# Fitting a minibinder to an acetyltransferase

How can one small protein satisfy a surface that mixes hydrophobic patches, charged side chains and exposed backbone? Each calls for a different partner: a fitting nonpolar group, an opposite charge or a well-aimed hydrogen bond. The target here is the 30S ribosomal protein S5 alanine N-acetyltransferase of a Candidatus Melainabacteria bacterium.

Target sequence: MPGENDVDEVVDYYVRNREHIANSQALMPESFYTAMHWSDRLVKNVDAYQRDEALNLFAYLRKGEHGYGKRVIATVNFTSILRRAAQFCYLGYSLDKDQQGQGYMTEAVAVAIDFAFQEMNVHRIMANYVPHNLKSAGVLSRLGFVVEGYARDYLCLNGKWQDHILTSRTNSNWRQS

Starting binder, 63 residues: SRERAIEISDEYEREWLKAREEYKDKSNEELLRKVLELQKEYLDMLTEEEFGVPPNKGGGASA

Computed backbone of the complex, before any changes:
Amino acid sequence: MPGENDVDEVVDYYVRNREHIANSQALMPESFYTAMHWSDRLVKNVDAYQRDEALNLFAYLRKGEHGYGKRVIATVNFTSILRRAAQFCYLGYSLDKDQQGQGYMTEAVAVAIDFAFQEMNVHRIMANYVPHNLKSAGVLSRLGFVVEGYARDYLCLNGKWQDHILTSRTNSNWRQS
Amino acid sequence: SRERAIEISDEYEREWLKAREEYKDKSNEELLRKVLELQKEYLDMLTEEEFGVPPNKGGGASA
């Protein structure tokens, strides 16, 4: 459930990591980095989940290491959830630049995939990544994603058309219903 | 070290760009095969650098 403090922590995450994730996302207007934008977006995220269209998660790091109550350190997003014959969605994720190399991304995405498979009964998750992103290659490999192809000029990220390596993972426990 | 990990990643990116240009008239499958080969090589280097574990594995699985 989003609250006023959650909005601030999400804005802080994107501001802190603006340069870090710029090449992995669409070109964003300045309004993206505001509390006004995110207070609206978080409400829309809840609506999208209720409509079975997306699941947009934030991972928090609790106290101990920072002395704060909690801080957003990662995003994990399942988008374009389609049912009927498709039963698939797309996975995107990002990690705080200061939390690299500690296994947090793999752990956070693993928990999120379990939820998408077990609770949402998604059959197939596609995770496509830019070829120069060696860390994503490692994360997806460790999470059991299988490479399916190479797509030239697949998405426009930060103003440039970028190739992507296409991967997927399927839910062996998918339930017909 | 973190400086060495950055060097490995930068070297990989240069090698990927070379491969992309070299394979511009090849099929996507041919390019994919080359890029995955490069990624395997440099991921093994990063794993050893960041975790101190040699990349020598019998199964070929990413560790």

All structures and outcomes below come from computer prediction, with no experimental check. Each step mutates the binder and is compared with the best design so far.

## Step 1: Q39F + Y42H + L46I

What happens when helix 2 and the loop after it change together? The result is expected to be a much weaker binder. Originally, binder Gln39 hydrogen-bonds to target Tyr129 and the Pro131 backbone, while Tyr42 and Leu46 touch target Leu134. The mutant cannot be placed reliably. Phenylalanine cannot make glutamine's bonds, which may contribute.

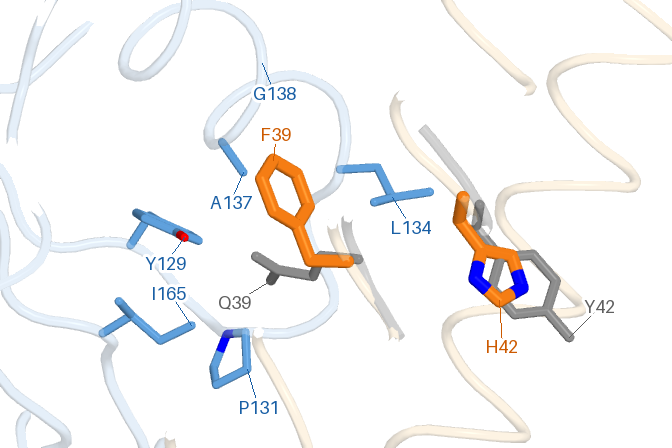
Q39F + Y42H near target Tyr129, Pro131 and Leu134, with old side chains gray, new ones orange and target residues blue. The close-ups each come from a single predicted structure, whose polar contacts are dashed; a bond that most other predictions lack is treated as absent in the text.

## Step 2: R20Q + L46F

How do a neutral amide and a larger hydrophobe fare? A weaker binder is expected. In helix 1, Gln20 gives up arginine's salt bridges to target Asp153 and Asp163, a plausible cost. Binder Phe46 keeps the contact with target Leu134 as the binder shifts.

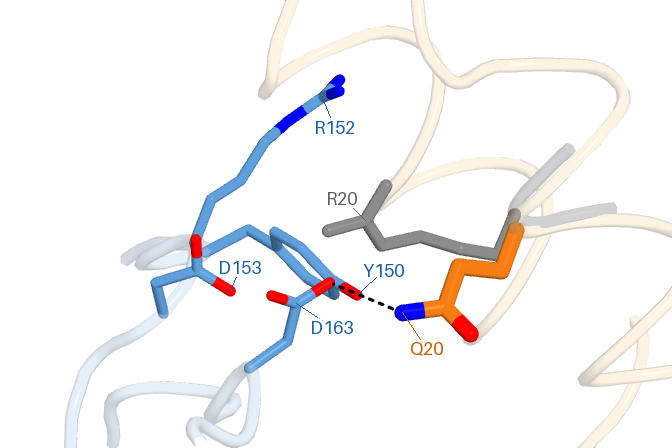
R20Q near target Arg152, Asp153 and Asp163.

## Step 3: S9N + W16Y + A63V

What about changing helix 1 and the chain's end? This is expected to be a stronger binder, and all three mutations carry forward. Binder Tyr16 keeps tryptophan's contacts with target Pro131, His132 and Tyr150, and adds a hydrogen bond to Asp163. Its hydroxyl may help, though the binder also shifts and no mutation is isolated. Asn9 and Val63 contribute little contact here.

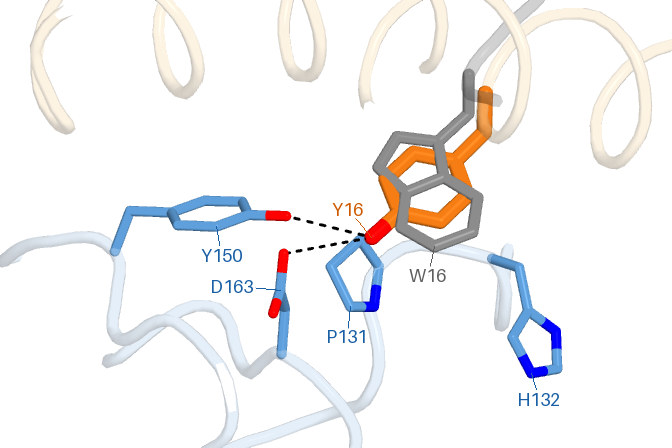
W16Y among target Pro131, His132, Tyr150 and Asp163.

## Step 4: R20L + L31Q + Q39N

Can the long helices accept these swaps? The design is expected to bind much more weakly, and its placement is uncertain. Leu20 cannot form arginine's salt bridges, Gln31 puts a polar group where leucine meets target Tyr150, and Asn39 may be too short for glutamine's bonds.

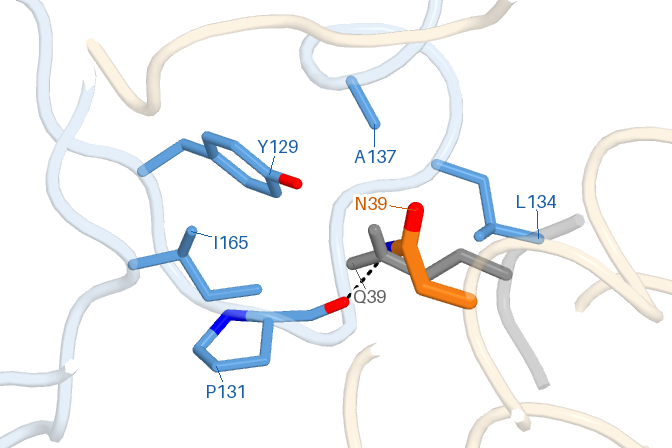
Q39N near target Tyr129, Pro131 and Leu134.

## Step 5: N9L + K24F + V35K

What if a lysine goes and another appears elsewhere? Expect a much weaker binder, with no dependable binding arrangement. Binder Val35, in helix 2, grazes target Pro131, Tyr150 and Ile165, a nonpolar setting that may reject lysine's charge. Asn9 has only marginal contacts, and Lys24 bonds through its backbone.

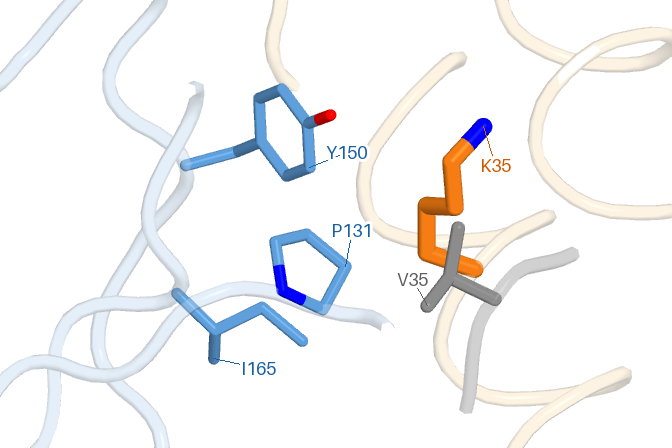
V35K near target Pro131, Tyr150 and Ile165.

## Step 6: Y12L + V35I + Y42I

How does an all-aliphatic trio perform? Predicted binding is much weaker. In helix 1, Leu12 lacks tyrosine's hydrogen bond to the target Pro131 backbone, and the shifted binder also loses Tyr16's bond to target Tyr150. Closer contact from Ile35 apparently cannot compensate, while position 42 remains peripheral.

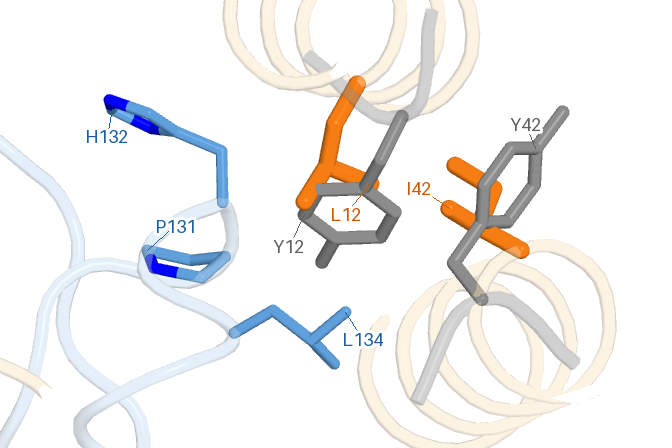
Y12L + Y42I near target Pro131, His132 and Leu134.

## Step 7: K24E + L43S

What follows a charge reversal and a smaller side chain? Expected binding is about the same, so neither is kept. Binder Glu24 still bonds to target Arg152 through its backbone, which may explain that tolerance. Ser43 surrenders most of leucine's contact with target Leu134, Ala137 and Gly138; the contacts do not explain why this costs so little.

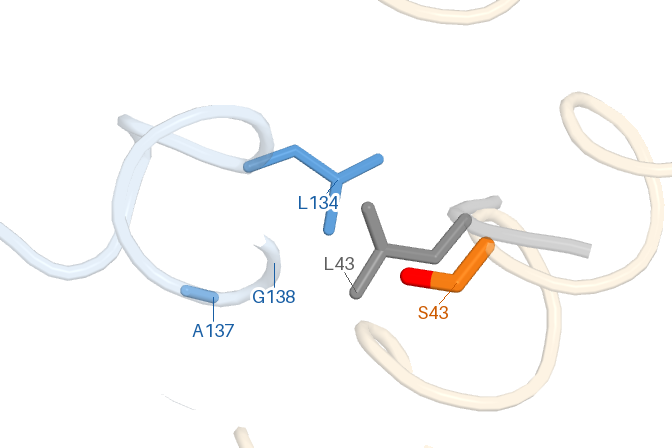
L43S near target Leu134, Ala137 and Gly138.

## Step 8: Q39R + Y42F

Does helix 2 suit arginine and phenylalanine? The pair is expected to make a much weaker binder, and no trustworthy complex emerges. Arginine brings length and charge where binder Gln39 bridges target Tyr129 and Pro131. Every replacement of Gln39 coincides with a large loss, though always alongside other mutations.

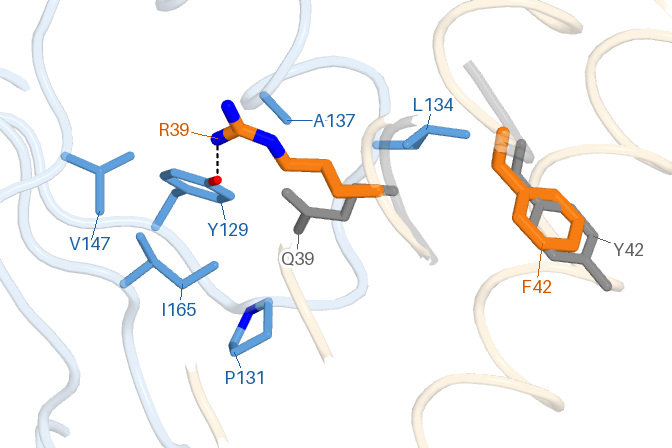
Q39R + Y42F near target Tyr129, Pro131 and Leu134.

## Step 9: G52Y + V53M + P54I

What does extra bulk around helix 3 do? It is expected to give a stronger binder, which becomes the best design so far. None of the old residues holds the target steadily. Now binder Tyr52 lies against target Gly101 and Gly103, with backbone bonds to Gly101 and Lys135. Ile54 also contacts and bonds to Lys135, while Met53 stays clear.

As the binder shifts, its Glu48 pairs with target Arg142 and its Phe51 settles on target Gly138 and Val139. Glycines leave room for rings to approach, which probably helps this patch form.

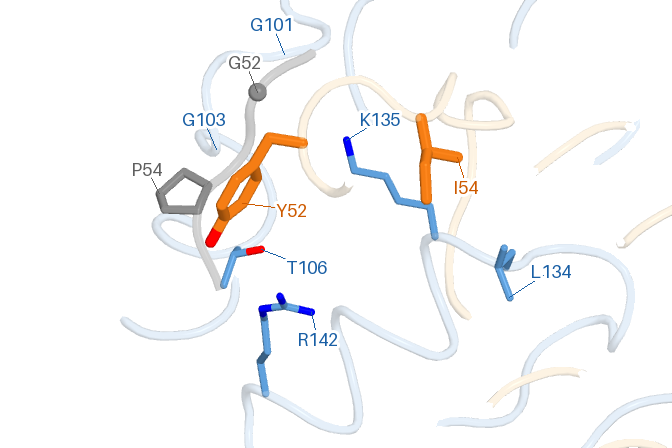
G52Y + P54I near target Gly101, Gly103 and Lys135, with the old binder overlaid on the new pose.

## Step 10: N9V + K26R + L36I

Do these modest substitutions matter? The binder is expected to be about as strong, and they are not retained. Like their predecessors, Val9 brushes target Leu134, Arg26 bonds through its backbone to target Arg152, and Ile36 meets target Val147.

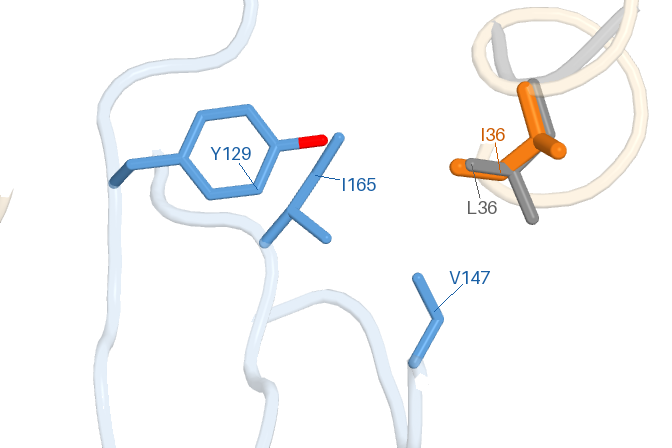
L36I near target Tyr129, Val147 and Ile165.

## Step 11: K24N + E48S + N56R

How does redistributing charge work out? This binder is expected to be weaker. Asn24 preserves its backbone bond, but Ser48 loses the salt bridge to target Arg142. In the binder's tail, Arg56 abandons asparagine's contacts with target His20, Leu95 and Gln100. Either loss could matter.

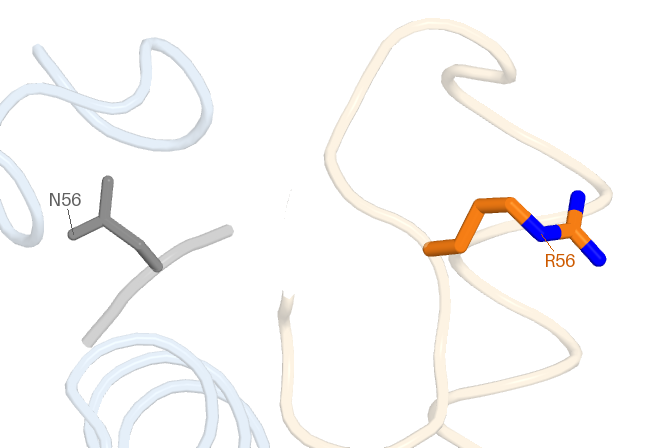
N56R, with the old binder overlaid on the new pose and no target residue close enough to draw.

## Step 12: Y23L + E41K

What comes of one mutation in each long helix? A stronger binder is expected, and both are kept. The contacts offer little explanation: Leu23 loses a backbone bond to target Arg152, and position 41 stays off the interface. Further along, binder Asn56 gains a bond to the target Asp96 backbone.

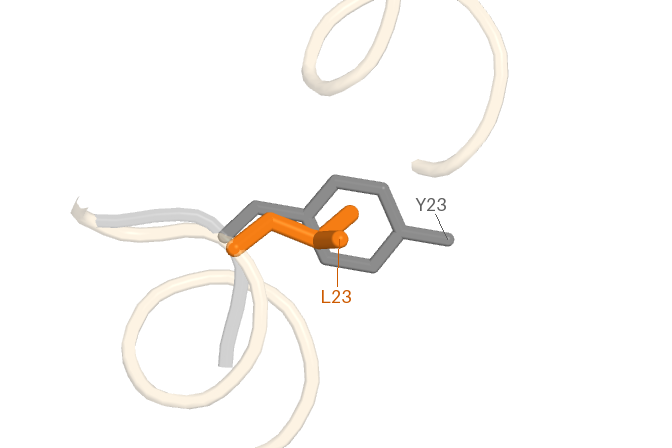
Y23L, with no target residue close enough to draw.

## Step 13: S27M + N56T + S62D

How do the loops respond? The change is expected to yield a weaker binder, for no clear reason. Met27 remains marginal, and Asp62 keeps serine's bonds to target Asn128 and His164. Thr56 still bonds to target His20 but trades Leu95 and Asp96 for Gln100 and Met105.

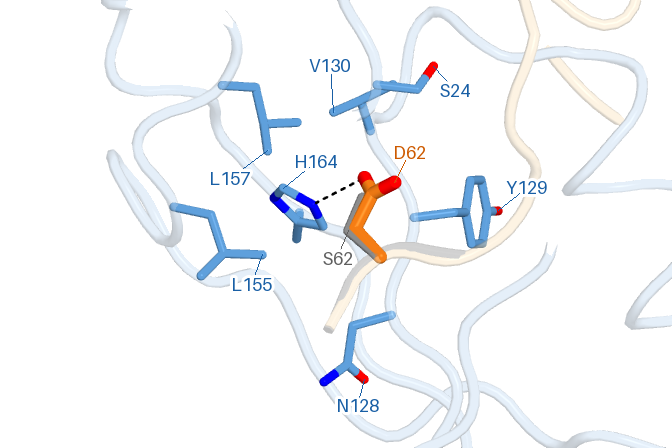
S62D near target Asn128 and His164.

## Step 14: Y12R + F51M + Y52E

What if three aromatic rings are replaced? The expectation is a much weaker binder. Arg12 loses the bond to target Pro131, Met51 leaves target Gly138, Val139 and Arg142, and Glu52 loses tyrosine's backbone bonds. Flexible chains may cover these surfaces less well than rings.

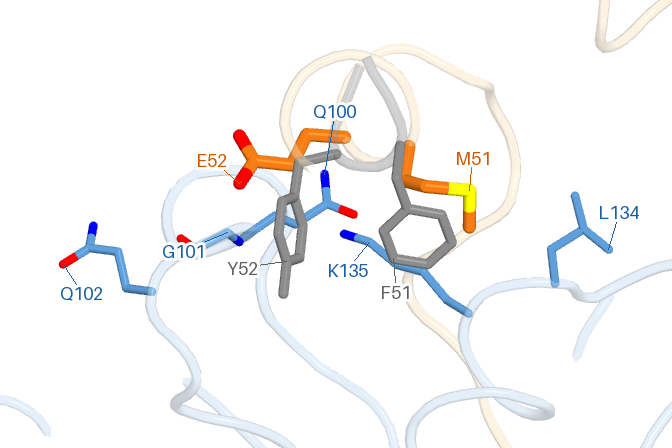
Y52E + F51M near target Gln100, Gly101 and Lys135, with the old binder overlaid on the new pose.

## Step 15: R20K + F51D + Y52W

And with lysine, aspartate and tryptophan? These are expected to make the binder much weaker. Lys20 preserves the salt bridge to target Asp163, so suspicion falls on helix 3. Charged Asp51 leaves phenylalanine's largely nonpolar patch, and Trp52 touches target Gly101 and Lys135 without tyrosine's backbone bonds.

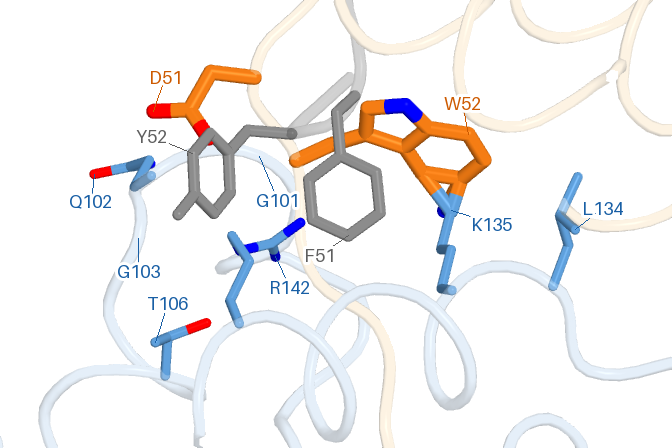
Y52W + F51D near target Gly101, Lys135 and Arg142.

## Step 16: E48Q + A61L + S62N

What do two amides and a leucine bring? They are expected to produce a weaker binder. Neutral Gln48 loses target Arg142. In the tail, Leu61 leaves alanine's place against target Tyr93 and Ala127, and Asn62 loses target Asn128 and His164, suggesting a disturbed fit.

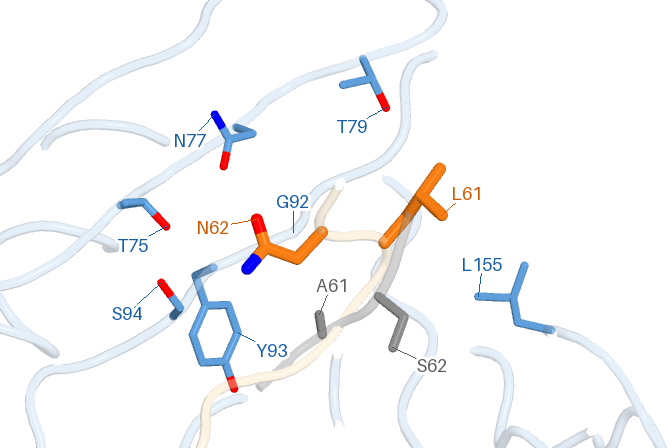
S62N + A61L near target Tyr93 and Leu155, with the old binder overlaid on the new pose.

## Step 17: K57M + S62N + V63I

What if only the tail changes? Expected binding weakens. Met57 keeps its backbone bond to target Ser24 but loses Asn133, and Asn62 moves to target Tyr93. Ile63 lacks valine's contacts with target Thr79, Tyr90, Leu91 and Gly92.

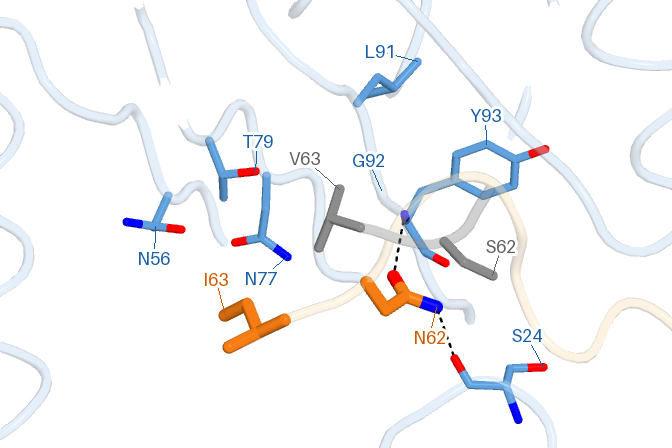
S62N + V63I near target Thr79, Leu91, Gly92 and Tyr93.

## Step 18: K57M + S62N

Does leaving Val63 in place alter the answer? This too is expected to be a weaker binder than the best design so far, so the loss does not require V63I. Asn62 again forfeits target Asn128 and His164, and binder Asn56 and Gly58 release target His20. The disturbance spreads along the tail, though either mutation could cause it.

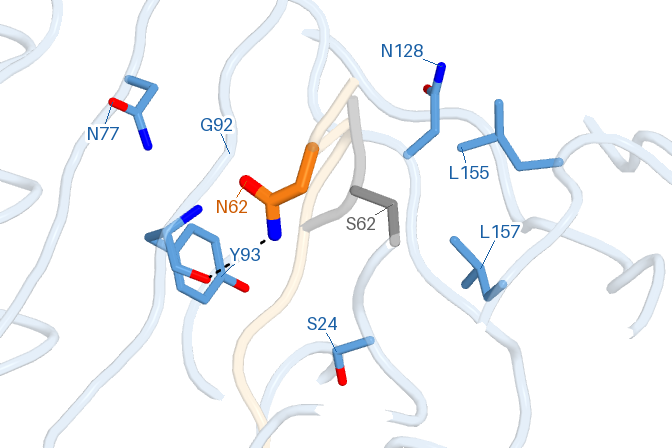
S62N near target Gly92, Tyr93 and Asn128.

## Step 19: Y12T + L32T + L36T

Can threonine serve at these helical positions? A much weaker binder is expected. Thr12 loses target Pro131 and His132. Thr36 still reaches target Val147, but Thr32 only skims the patch that leucine covers: target Val147, Gly149, Tyr150 and Ile165. Threonine is probably too short and polar there.

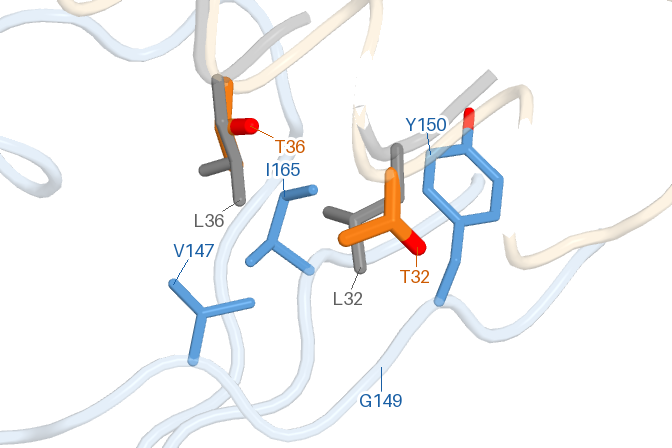
L32T + L36T near target Val147, Gly149, Tyr150 and Ile165.

## The resulting design

The best design overall comes from step 12 and carries S9N + W16Y + Y23L + E41K + G52Y + V53M + P54I + A63V. It has a confidently modelled interface and is expected to be a much stronger binder than the start.

Final sequence: SRERAIEINDEYEREYLKAREELKDKSNEELLRKVLELQKKYLDMLTEEEFYMIPNKGGGASV

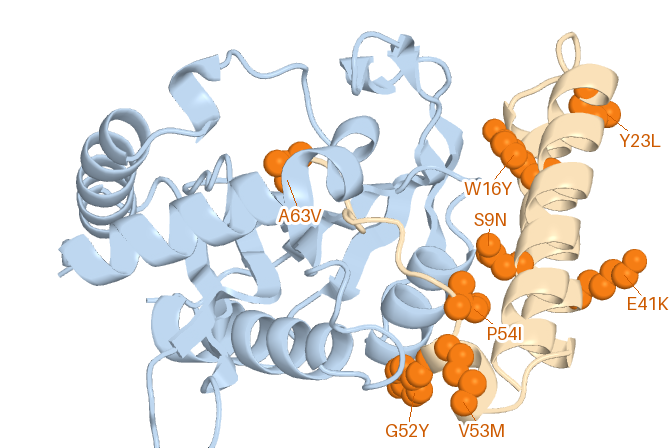
The final complex, with target pale blue, binder pale orange and side chains that differ from the start as orange spheres.

## What this target wants from a binder

Mutations come in groups, so individual preferences remain inferences. Around target Pro131, the predictions favor side chains that combine close contact with hydrogen bonding: binder Tyr12, Tyr16 and Gln39. They favor leucines at binder positions 31 and 32 against the target's Tyr150 patch, a positive charge at 20 facing target Asp163, and a negative one at 48 facing target Arg142.

Binder Phe51, Tyr52 and Ile54 supply rings and nonpolar bulk around target Gly101, Lys135 and Gly138. The tail favors Asn56, then small residues at 58 to 62 that bring its backbone close to the target, ending in Val63.

The predictions argue against replacing Tyr12 or Gln39, shrinking Leu32, putting charge at 35, 51 or 52, or enlarging Ala61 and Ser62. Binder positions 24 and 26, which bond through their backbones, appear more forgiving.